Target, a DUF6285 domain-containing protein from Actinomycetota: MPPPHDAPGPGELVAAVREFLERDVLGALSGRTRFHALVAINVLGIVERELDLGPGQAERHRARLRDLGFPDDAALAAAIRDGALDDRHAELKDALTAMVRDKLAVADPRHLDD

Starting design, a helical minibinder of 86 residues: MTREQRRKVKRLGEKAANLAYAKFRLTAATEEHGAGSPEARKWRIKLEEALEEVLDALKALTDDDLRNPEARDPLLKIFYKIFEAL

The predicted pose of the binder on its target:
């Protein structure tokens, strides 16, 4: 996403809803409804991290594909399946490690069980 | 392959399978019960655990492990499974 415009971006809108639930709604809830609100807050946090981290992750992902010599995921998948990367296992391991780290950064542990 | 190398490849394969299964179950739970449902929450937690385990298993592979000709084909199949599950 380029520099922000005057209007709020999707991440700012999601954060506003999550903050409202945490600050103004959660304390008024109990039992099953409170549990579901905590899950919703957690899901909104995942979406916020997707929106916040996604552009940088996508850019780095494209750079990794380019460095491996592939234009997109489908090409890389085909190359792995067909054995075209047989002599490049270390590069592939490093790329997969980075991809797993990016997925973890968005997923984060659930705090609702604490 | 040495006994240690075989163990690391087997462990990575097991963690890759767990990752693929958790991803499948999360997708199914989300479609059937909704992303905010308890079932979807359960599988999001399991997916995160599987990602951490795959990360640890990937980091355990050394350059010598990756260069071993006997590990080449098994590792490529496992790498493909991991990539497809992401």
């Amino acid at each position: 996403m380029p520099p922000p415009h005057d209007a709020p971006g999707p991440g700012e809108l999601v954060a506003a809803v999550r903050e409202f639930l945490e600050r103004d709604v959660l304390g008024a809830l109990s039992g099953r409804t409170r549990f579901h609100a905590l899950v919703a807050i957690n899901v909104l946090g995942i979406v916020e991290r997707e929106l916040d981290l996604g552009p940088g992750q996508a850019e780095r992902h494209r750079a990794r594909l380019r460095d491996l010599g592939f234009p997109d995921d489908a090409a890389l998948a085909a190359a792995i399946r067909d054995g075209a990367l047989d002599d490049r296992h270390a590069e592939l391991k490093d790329a997969l490690t980075a991809m797993v780290r990016d997925k973890l950064a968005v997923a984060d542990p659930r705090h609702l069980d604490d | 392959m040495t006994r240690e190398q075989r163990r690391k490849v087997k462990r990575l394969g097991e963690k890759a399978a767990n990752l693929a299964y958790a991803k499948f179950r999360l997708t199914a739970a989300t479609e059937e019960h909704g992303a905010g449902s308890p079932e979807a929450r359960k599988w999001r937690i399991k997916l995160e655990e599987a990602l951490e385990e795959v990360l640890d298993a990937l980091k355990a592979l050394t350059d010598d492990d990756l260069r071993n000709p006997e590990a080449r084909d098994p590792l490529l199949k496992i790498f493909y499974k991991i990539f497809e599950a992401l």

The site on the target is mostly helical. It has a hydrophobic stretch that includes I80, L92, L96, M99, V100 and L104, along with polar and charged residues such as D73, R81, H89, K93, D108 and H111. An earlier part of the target chain adds F35, V39 and N42. The binder meets this surface mainly with its second and fourth helices.

All structures and outcomes here come from computational predictions assessed at the interface, and none is measured. Each candidate is made from and compared with the parent sequence, meaning the best design so far.

## Candidate 1: R41Q and Y80F

Q: The binder's R41, in helix 2, rests against target F35 and V39. Its Y80, in helix 4, contacts target A77, I80 and R81 and hydrogen-bonds to that arginine. What do R41Q and Y80F do together?

A: The pair is predicted to improve binding, and this candidate becomes the parent sequence. Q41 keeps target V39 and hydrogen-bonds to target N42, while F80 keeps the ring's contacts without the hydrogen bond. Elsewhere, binder P38 meets target F35, and binder L61 loses a backbone hydrogen bond to target K93. Pairing the glutamine and asparagine amides may help, but this comparison cannot separate the two mutations.

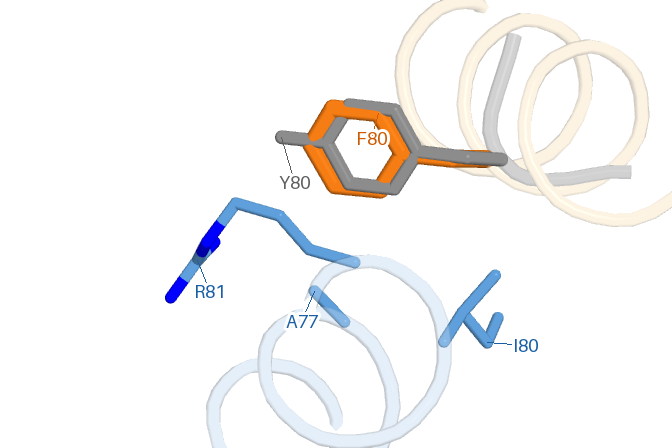
Y80F beside target A77, I80 and R81, with the old side chain in gray, the new one in orange and target residues in blue. Throughout, dashed lines are the polar contacts of just the one model drawn; the text counts only contacts that most of the models share.

## Candidate 2: E48A

Q: Binder E48, in helix 2, touches target A107 and lies near target D108. What happens when E48A trims it to a methyl group?

A: Binding is predicted to improve, so E48A joins the parent sequence. A48 only grazes target L104, D108 and H111, and binder R44 loses contact with target I46. With so little packing to offer, alanine probably helps by removing repulsion between two negative charges.

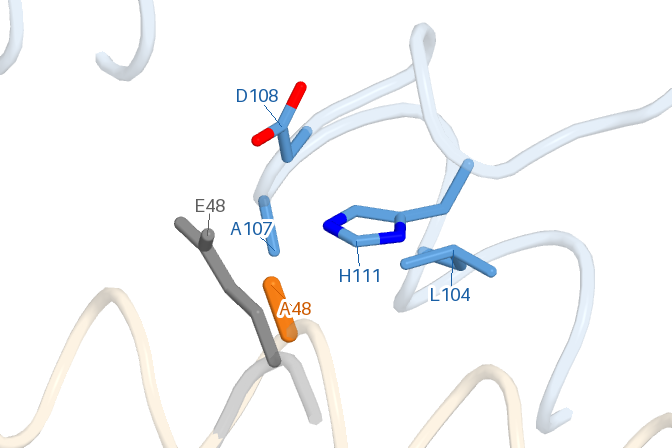
E48A with target L104, A107, D108 and H111.

## Candidate 3: L66D and F83L

Q: Binder L66, in helix 3, lies against target H89, A90 and K93. Binder F83, in helix 4, sits among target D73, L76, A77, I80, L96 and M99. How does the design fare with L66D and F83L?

A: These mutations are predicted to impair binding severely, and neither is kept. The binder can no longer be placed reliably, so its new contacts are unknown. A charge replacing a packed leucine could be costly, as could a smaller side chain in a largely hydrophobic pocket; either or both may be responsible.

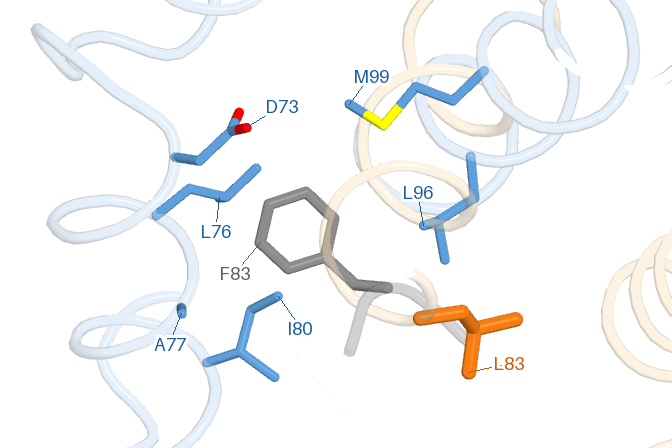
F83L, overlaid on the parent's pose, with target D73, L76, A77, I80, L96 and M99.

## Candidate 4: F83Y

Q: The pocket around binder F83 includes the acidic target residue D73. What comes of adding a hydroxyl to the ring with F83Y?

A: Predicted binding is about the same, and the parent keeps F83. Y83 retains the same neighbors and hydrogen-bonds to both the side chain and backbone of target D73, while binder Q41 settles against target N42. The new bonds may only repay the cost of taking polar groups out of water.

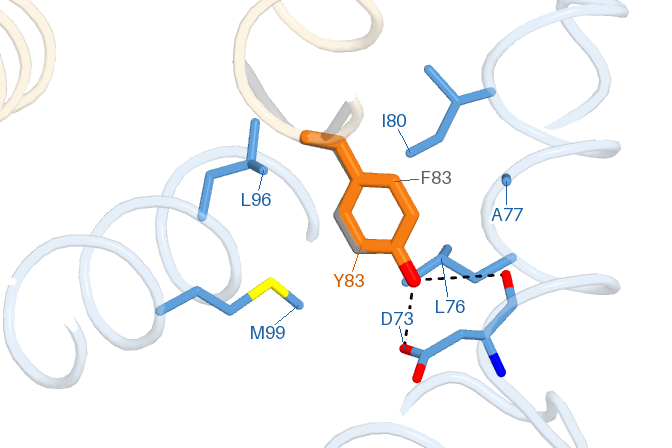
F83Y among target D73, L76, A77, I80, L96 and M99.

## Candidate 5: L51A and F79M

Q: Binder L51, in helix 2, contacts target V100, K103 and L104, and binder F79, in helix 4, contacts target L92, K93 and L96. What follows from L51A with F79M?

A: The pair leaves predicted binding roughly unchanged and is not carried forward. M79 reaches the same residues as the ring, whereas A51 retains only target L104. Binder A48 gains contact with target H111, and binder L58 loses target L96. Flexible methionine seems a workable hydrophobic substitute, but the contacts do not explain why the lost packing costs so little.

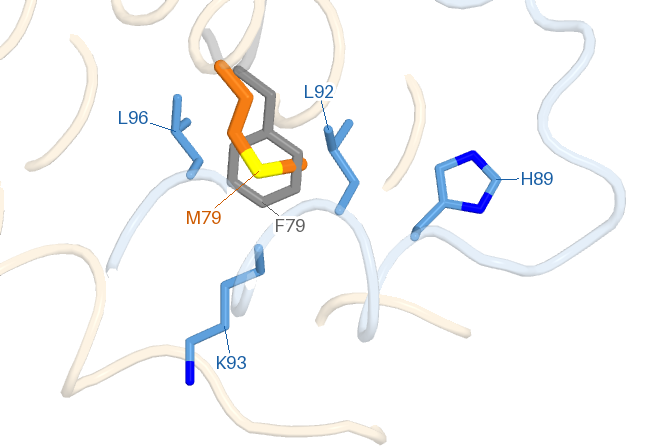
F79M with target H89, L92, K93 and L96.

## Candidate 6: P38Q

Q: Near the start of helix 2, binder P38 leans on target F35 and H36. Does P38Q make a difference?

A: It makes little difference to predicted binding, and P38 stays. Q38 touches target F35 but no longer H36, which suggests that the histidine contact contributes little.

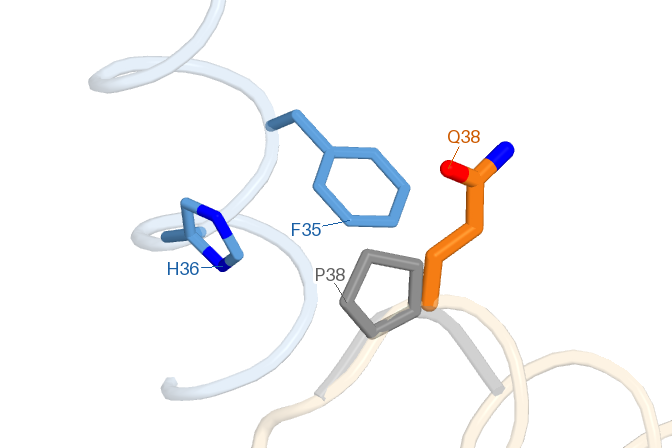
P38Q next to target F35 and H36.

## Candidate 7: F80Y

Q: Binder F80 lies against target A77, I80 and R81. What happens when F80Y brings back the starting tyrosine?

A: Binding is predicted to hold steady, so the parent retains F80. Y80 keeps those contacts and regains its hydrogen bond to target R81, apparently for no net benefit. Since the two rings perform alike here, R41Q is the likelier source of the gain in candidate 1.

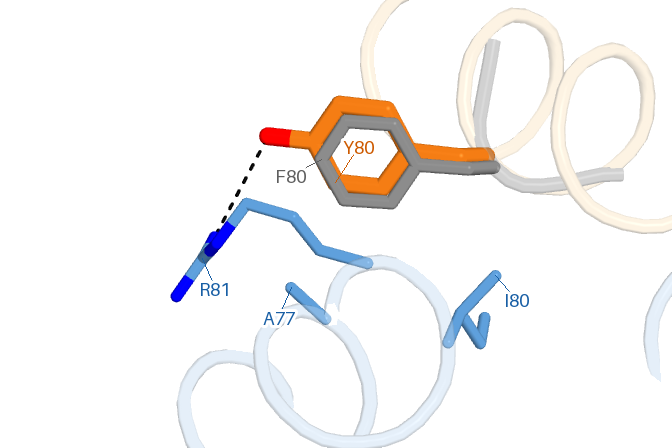
F80Y with target A77, I80 and R81.

## Candidate 8: L66F

Q: Binder L66 spans target H89, A90 and K93. How does this patch take the aromatic ring of L66F?

A: Predicted binding scarcely changes, and L66 remains. F66 contacts only target H89, while binder Q41 adds packing against target N42. The position appears to accept another hydrophobic shape, though that does not reveal how aspartate alone would fare.

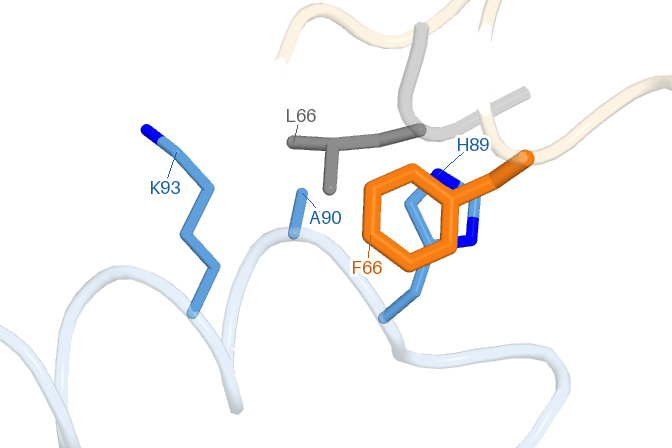
L66F beside target H89, A90 and K93.

## Candidate 9: E52M

Q: Binder E52, in helix 2, both touches and hydrogen-bonds to target H111. What is the effect of making it nonpolar with E52M?

A: The mutation is predicted to be about neutral for binding and is not adopted. M52 stays against target H111 without the hydrogen bond. That bond may be worth little in competition with water, or methionine's packing may make up for it.

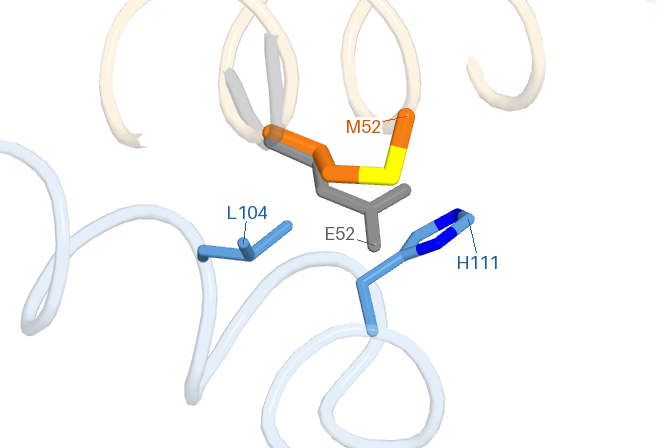
E52M with target L104 and H111.

## Candidate 10: Q41I

Q: Binder Q41 contacts target V39 and hydrogen-bonds to target N42. What does the branched, hydrophobic side chain of Q41I do here?

A: It is predicted to impair binding, so Q41 stays. I41 still touches target V39 but no longer engages N42. Losing that polar partner is the likely cost, since isoleucine gains no other contact in exchange.

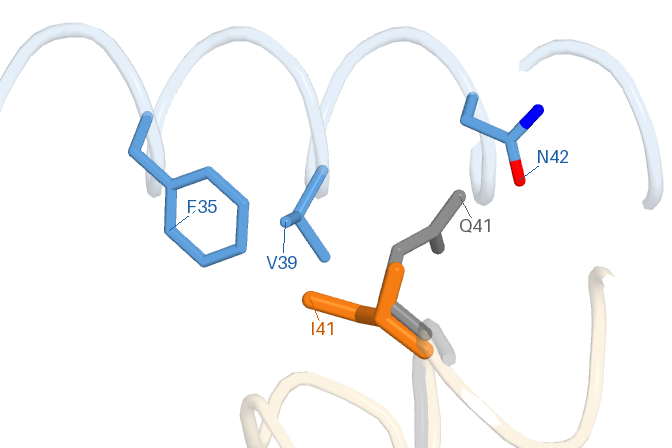
Q41I near target F35, V39 and N42.

## Candidate 11: E52L

Q: Binder E52 has target H111 as its packing and hydrogen-bonding partner. How does E52L compare?

A: Predicted binding is much the same, and the parent keeps E52. L52 gives up the hydrogen bond but touches both target L104 and H111. Together with E52M, this suggests that polar and hydrophobic contacts serve about equally at this position.

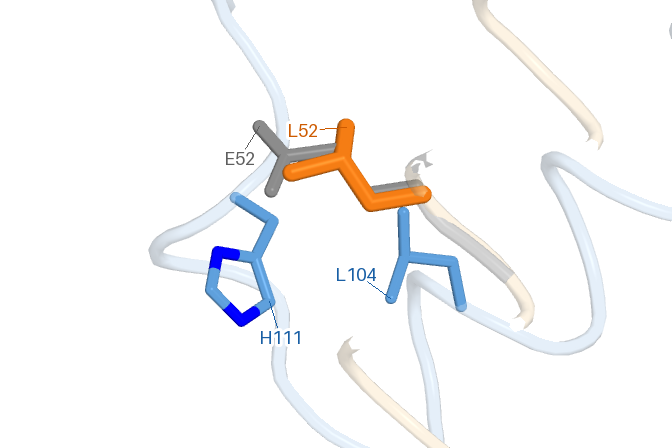
E52L with target L104 and H111.

## Candidate 12: Q41H and K59I

Q: Binder Q41 engages target V39 and N42, while binder K59, late in helix 2, only brushes target K93, T97 and D113. What results from Q41H with K59I?

A: Together they leave predicted binding about level, and neither is kept. H41 lies against target F35, V39 and N42 without glutamine's hydrogen bond, and I59 makes only glancing contact with target K93, T97 and R101. Unlike isoleucine at position 41, histidine still reaches the asparagine, and its broader packing may replace the bond. An offsetting effect of K59I cannot be excluded.

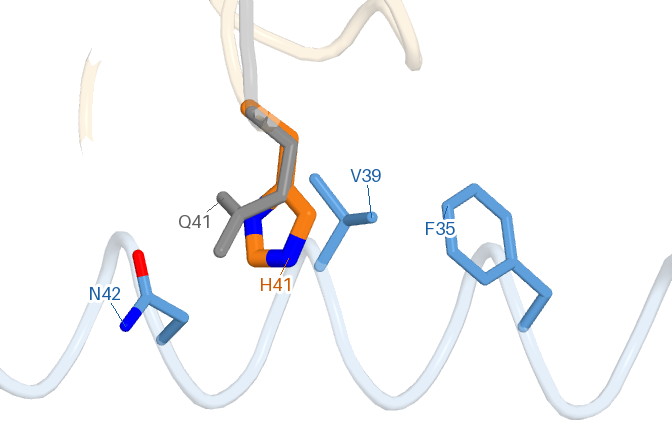
Q41H with target F35, V39 and N42.

## Candidate 13: V54P and R72K

Q: Binder V54, within helix 2, touches target V100. Binder R72, in helix 4, contacts target D86 and H89, with a backbone hydrogen bond to the latter. What do V54P and R72K do?

A: They are predicted to impair binding greatly, and the parent sequence stands. The binder shifts on the target, P54 makes no consistent contact, K72 retains only packing against target H89, and binder L58 loses target L96. Proline lacks the backbone NH that a helix needs for hydrogen bonding, making V54P the stronger suspect, although it is not tested alone.

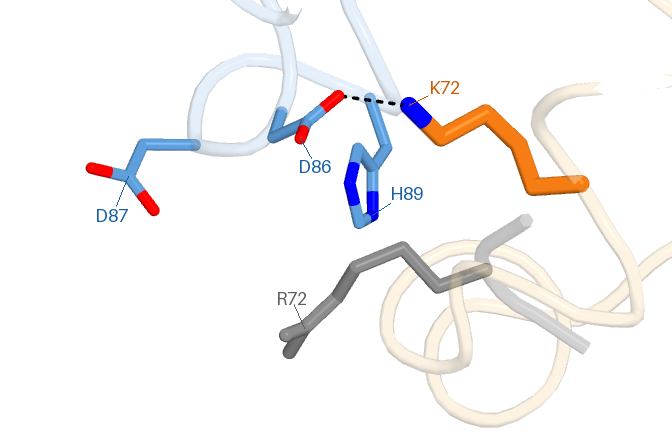
R72K beside target D86, D87 and H89.

## Candidate 14: L61I and L86I

Q: Binder L61, in a loop, touches target K93. The binder's terminal L86 contacts target M99, V100 and K103, with a backbone hydrogen bond to that lysine. What happens with L61I and L86I?

A: No real change in binding is predicted, and both leucines stay. I86 preserves the terminal contacts, I61 trades packing for a backbone hydrogen bond to target K93, and binder Q41 adds packing against target N42. Positions outside helices may have room for the different branching.

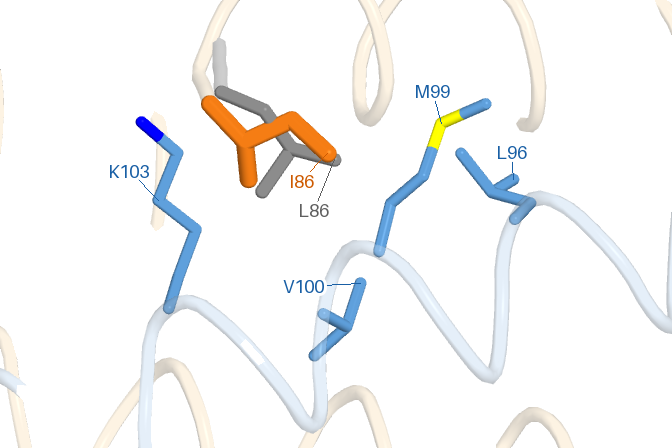
L86I with target L96, M99, V100 and K103.

## Candidate 15: A35L

Q: Binder A35 sits in a loop, just within reach of target V43. What does the longer side chain of A35L bring?

A: Predicted binding stays about where it is, and the mutation is left out. L35 merely skims target V39 and V43, so it probably buries too little surface to matter.

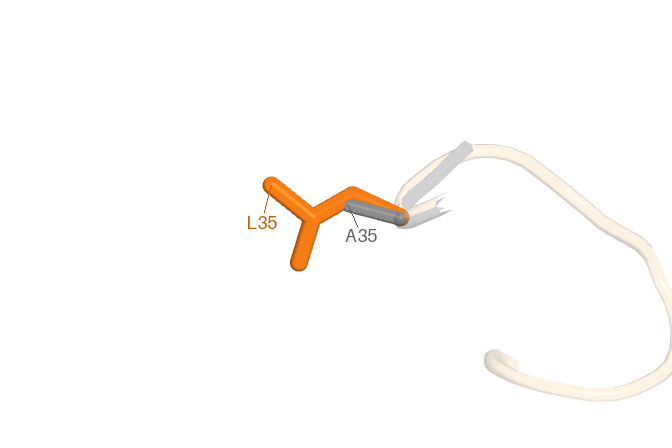
A35L on the binder, with no target residue near enough to be drawn.

## Candidate 16: R72Q and L86S

Q: Binder R72 rests on target D86 and H89, and binder L86 on target M99, V100 and K103. Each also makes a backbone hydrogen bond. How do R72Q and L86S fare?

A: The candidate is predicted to bind about as well as the parent, which is retained. Q72 loses target D86 but keeps its packing and backbone hydrogen bond with target H89. S86 has only faint contact with target V100 and K103. Neither the arginine's charge nor the terminal leucine's bulk seems essential.

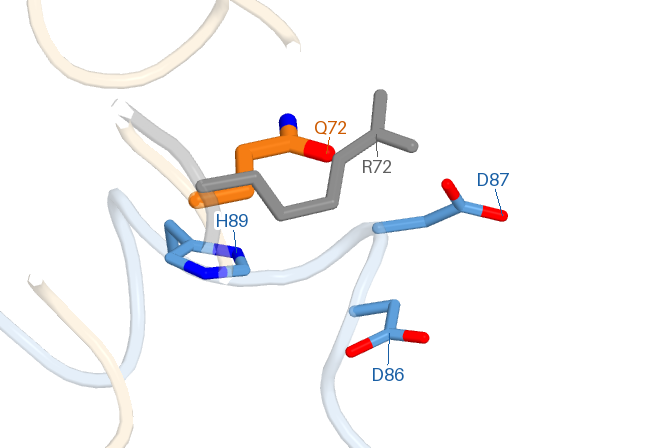
R72Q with target D86, D87 and H89.

## Candidate 17: L58W and L86K

Q: Binder L58, in helix 2, fits against target L96 and T97, while binder L86 meets target M99, V100 and K103. What is the result of L58W with L86K?

A: The combination is predicted to impair binding sharply and is dropped. W58 contacts target K93, L96 and T97, hydrogen-bonding to T97 and the K93 backbone, while K86 finds no stable partner. Binder Q41 gains packing against target N42, and binder L61 a backbone hydrogen bond to target K93. However, binder L51, L66 and F79 lose target V100, A90 and L92, respectively.

The bulky tryptophan may wedge the surfaces apart. The tolerance for serine at binder position 86 points toward that reading, but lysine could add its own penalty near the positive target K103.

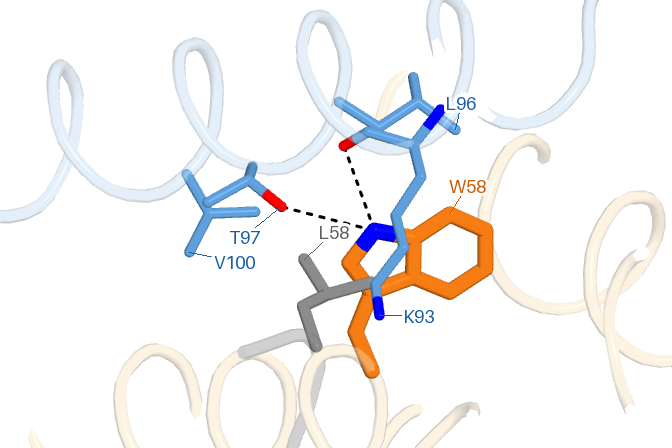
L58W among target K93, L96, T97 and V100.

## What the target wants

The best design is candidate 2, which carries R41Q, E48A and Y80F. Its interface is modelled with confidence, and it is predicted to bind far better than the start.

Final sequence: MTREQRRKVKRLGEKAANLAYAKFRLTAATEEHGAGSPEAQKWRIKLAEALEEVLDALKALTDDDLRNPEARDPLLKIFFKIFEAL

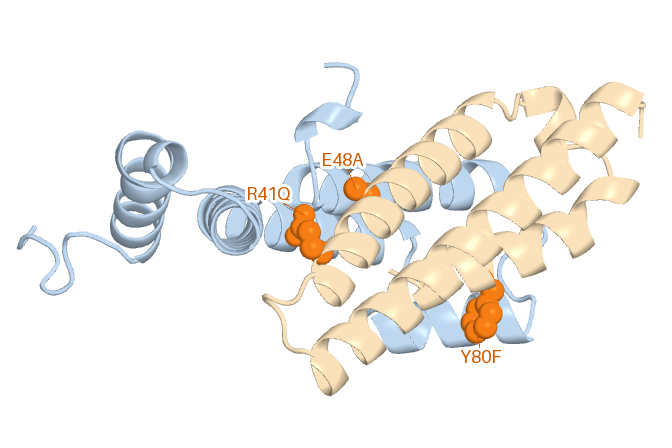
The final complex, with the target in pale blue, the binder in pale orange and side chains that differ from the start as orange spheres.

The predictions favor a hydrophobic binder face, with L51, V54, L55 and L58 in helix 2, L66 in helix 3, and L76, F79, F80 and F83 in helix 4. Phenylalanine and tyrosine serve equally at binder positions 80 and 83, and position 66 accepts leucine or phenylalanine. Methionine at 79 and alanine at 51 are tolerated together.

Around that face, they favor a small, uncharged residue over an acid at binder position 48, close to target D108. At binder position 41, they favor a polar side chain that reaches target N42, such as glutamine, over isoleucine. Binder positions 35, 38 and 52 are indifferent to the substitutions tried, and extra hydrogen bonds do not by themselves improve predicted binding.

The largest predicted losses come from paired mutations, so their lessons remain inferences. They argue against proline within helix 2, against a charge at binder position 66 combined with loss of the ring at 83, and against a bulky residue at 58 combined with a positive charge at 86.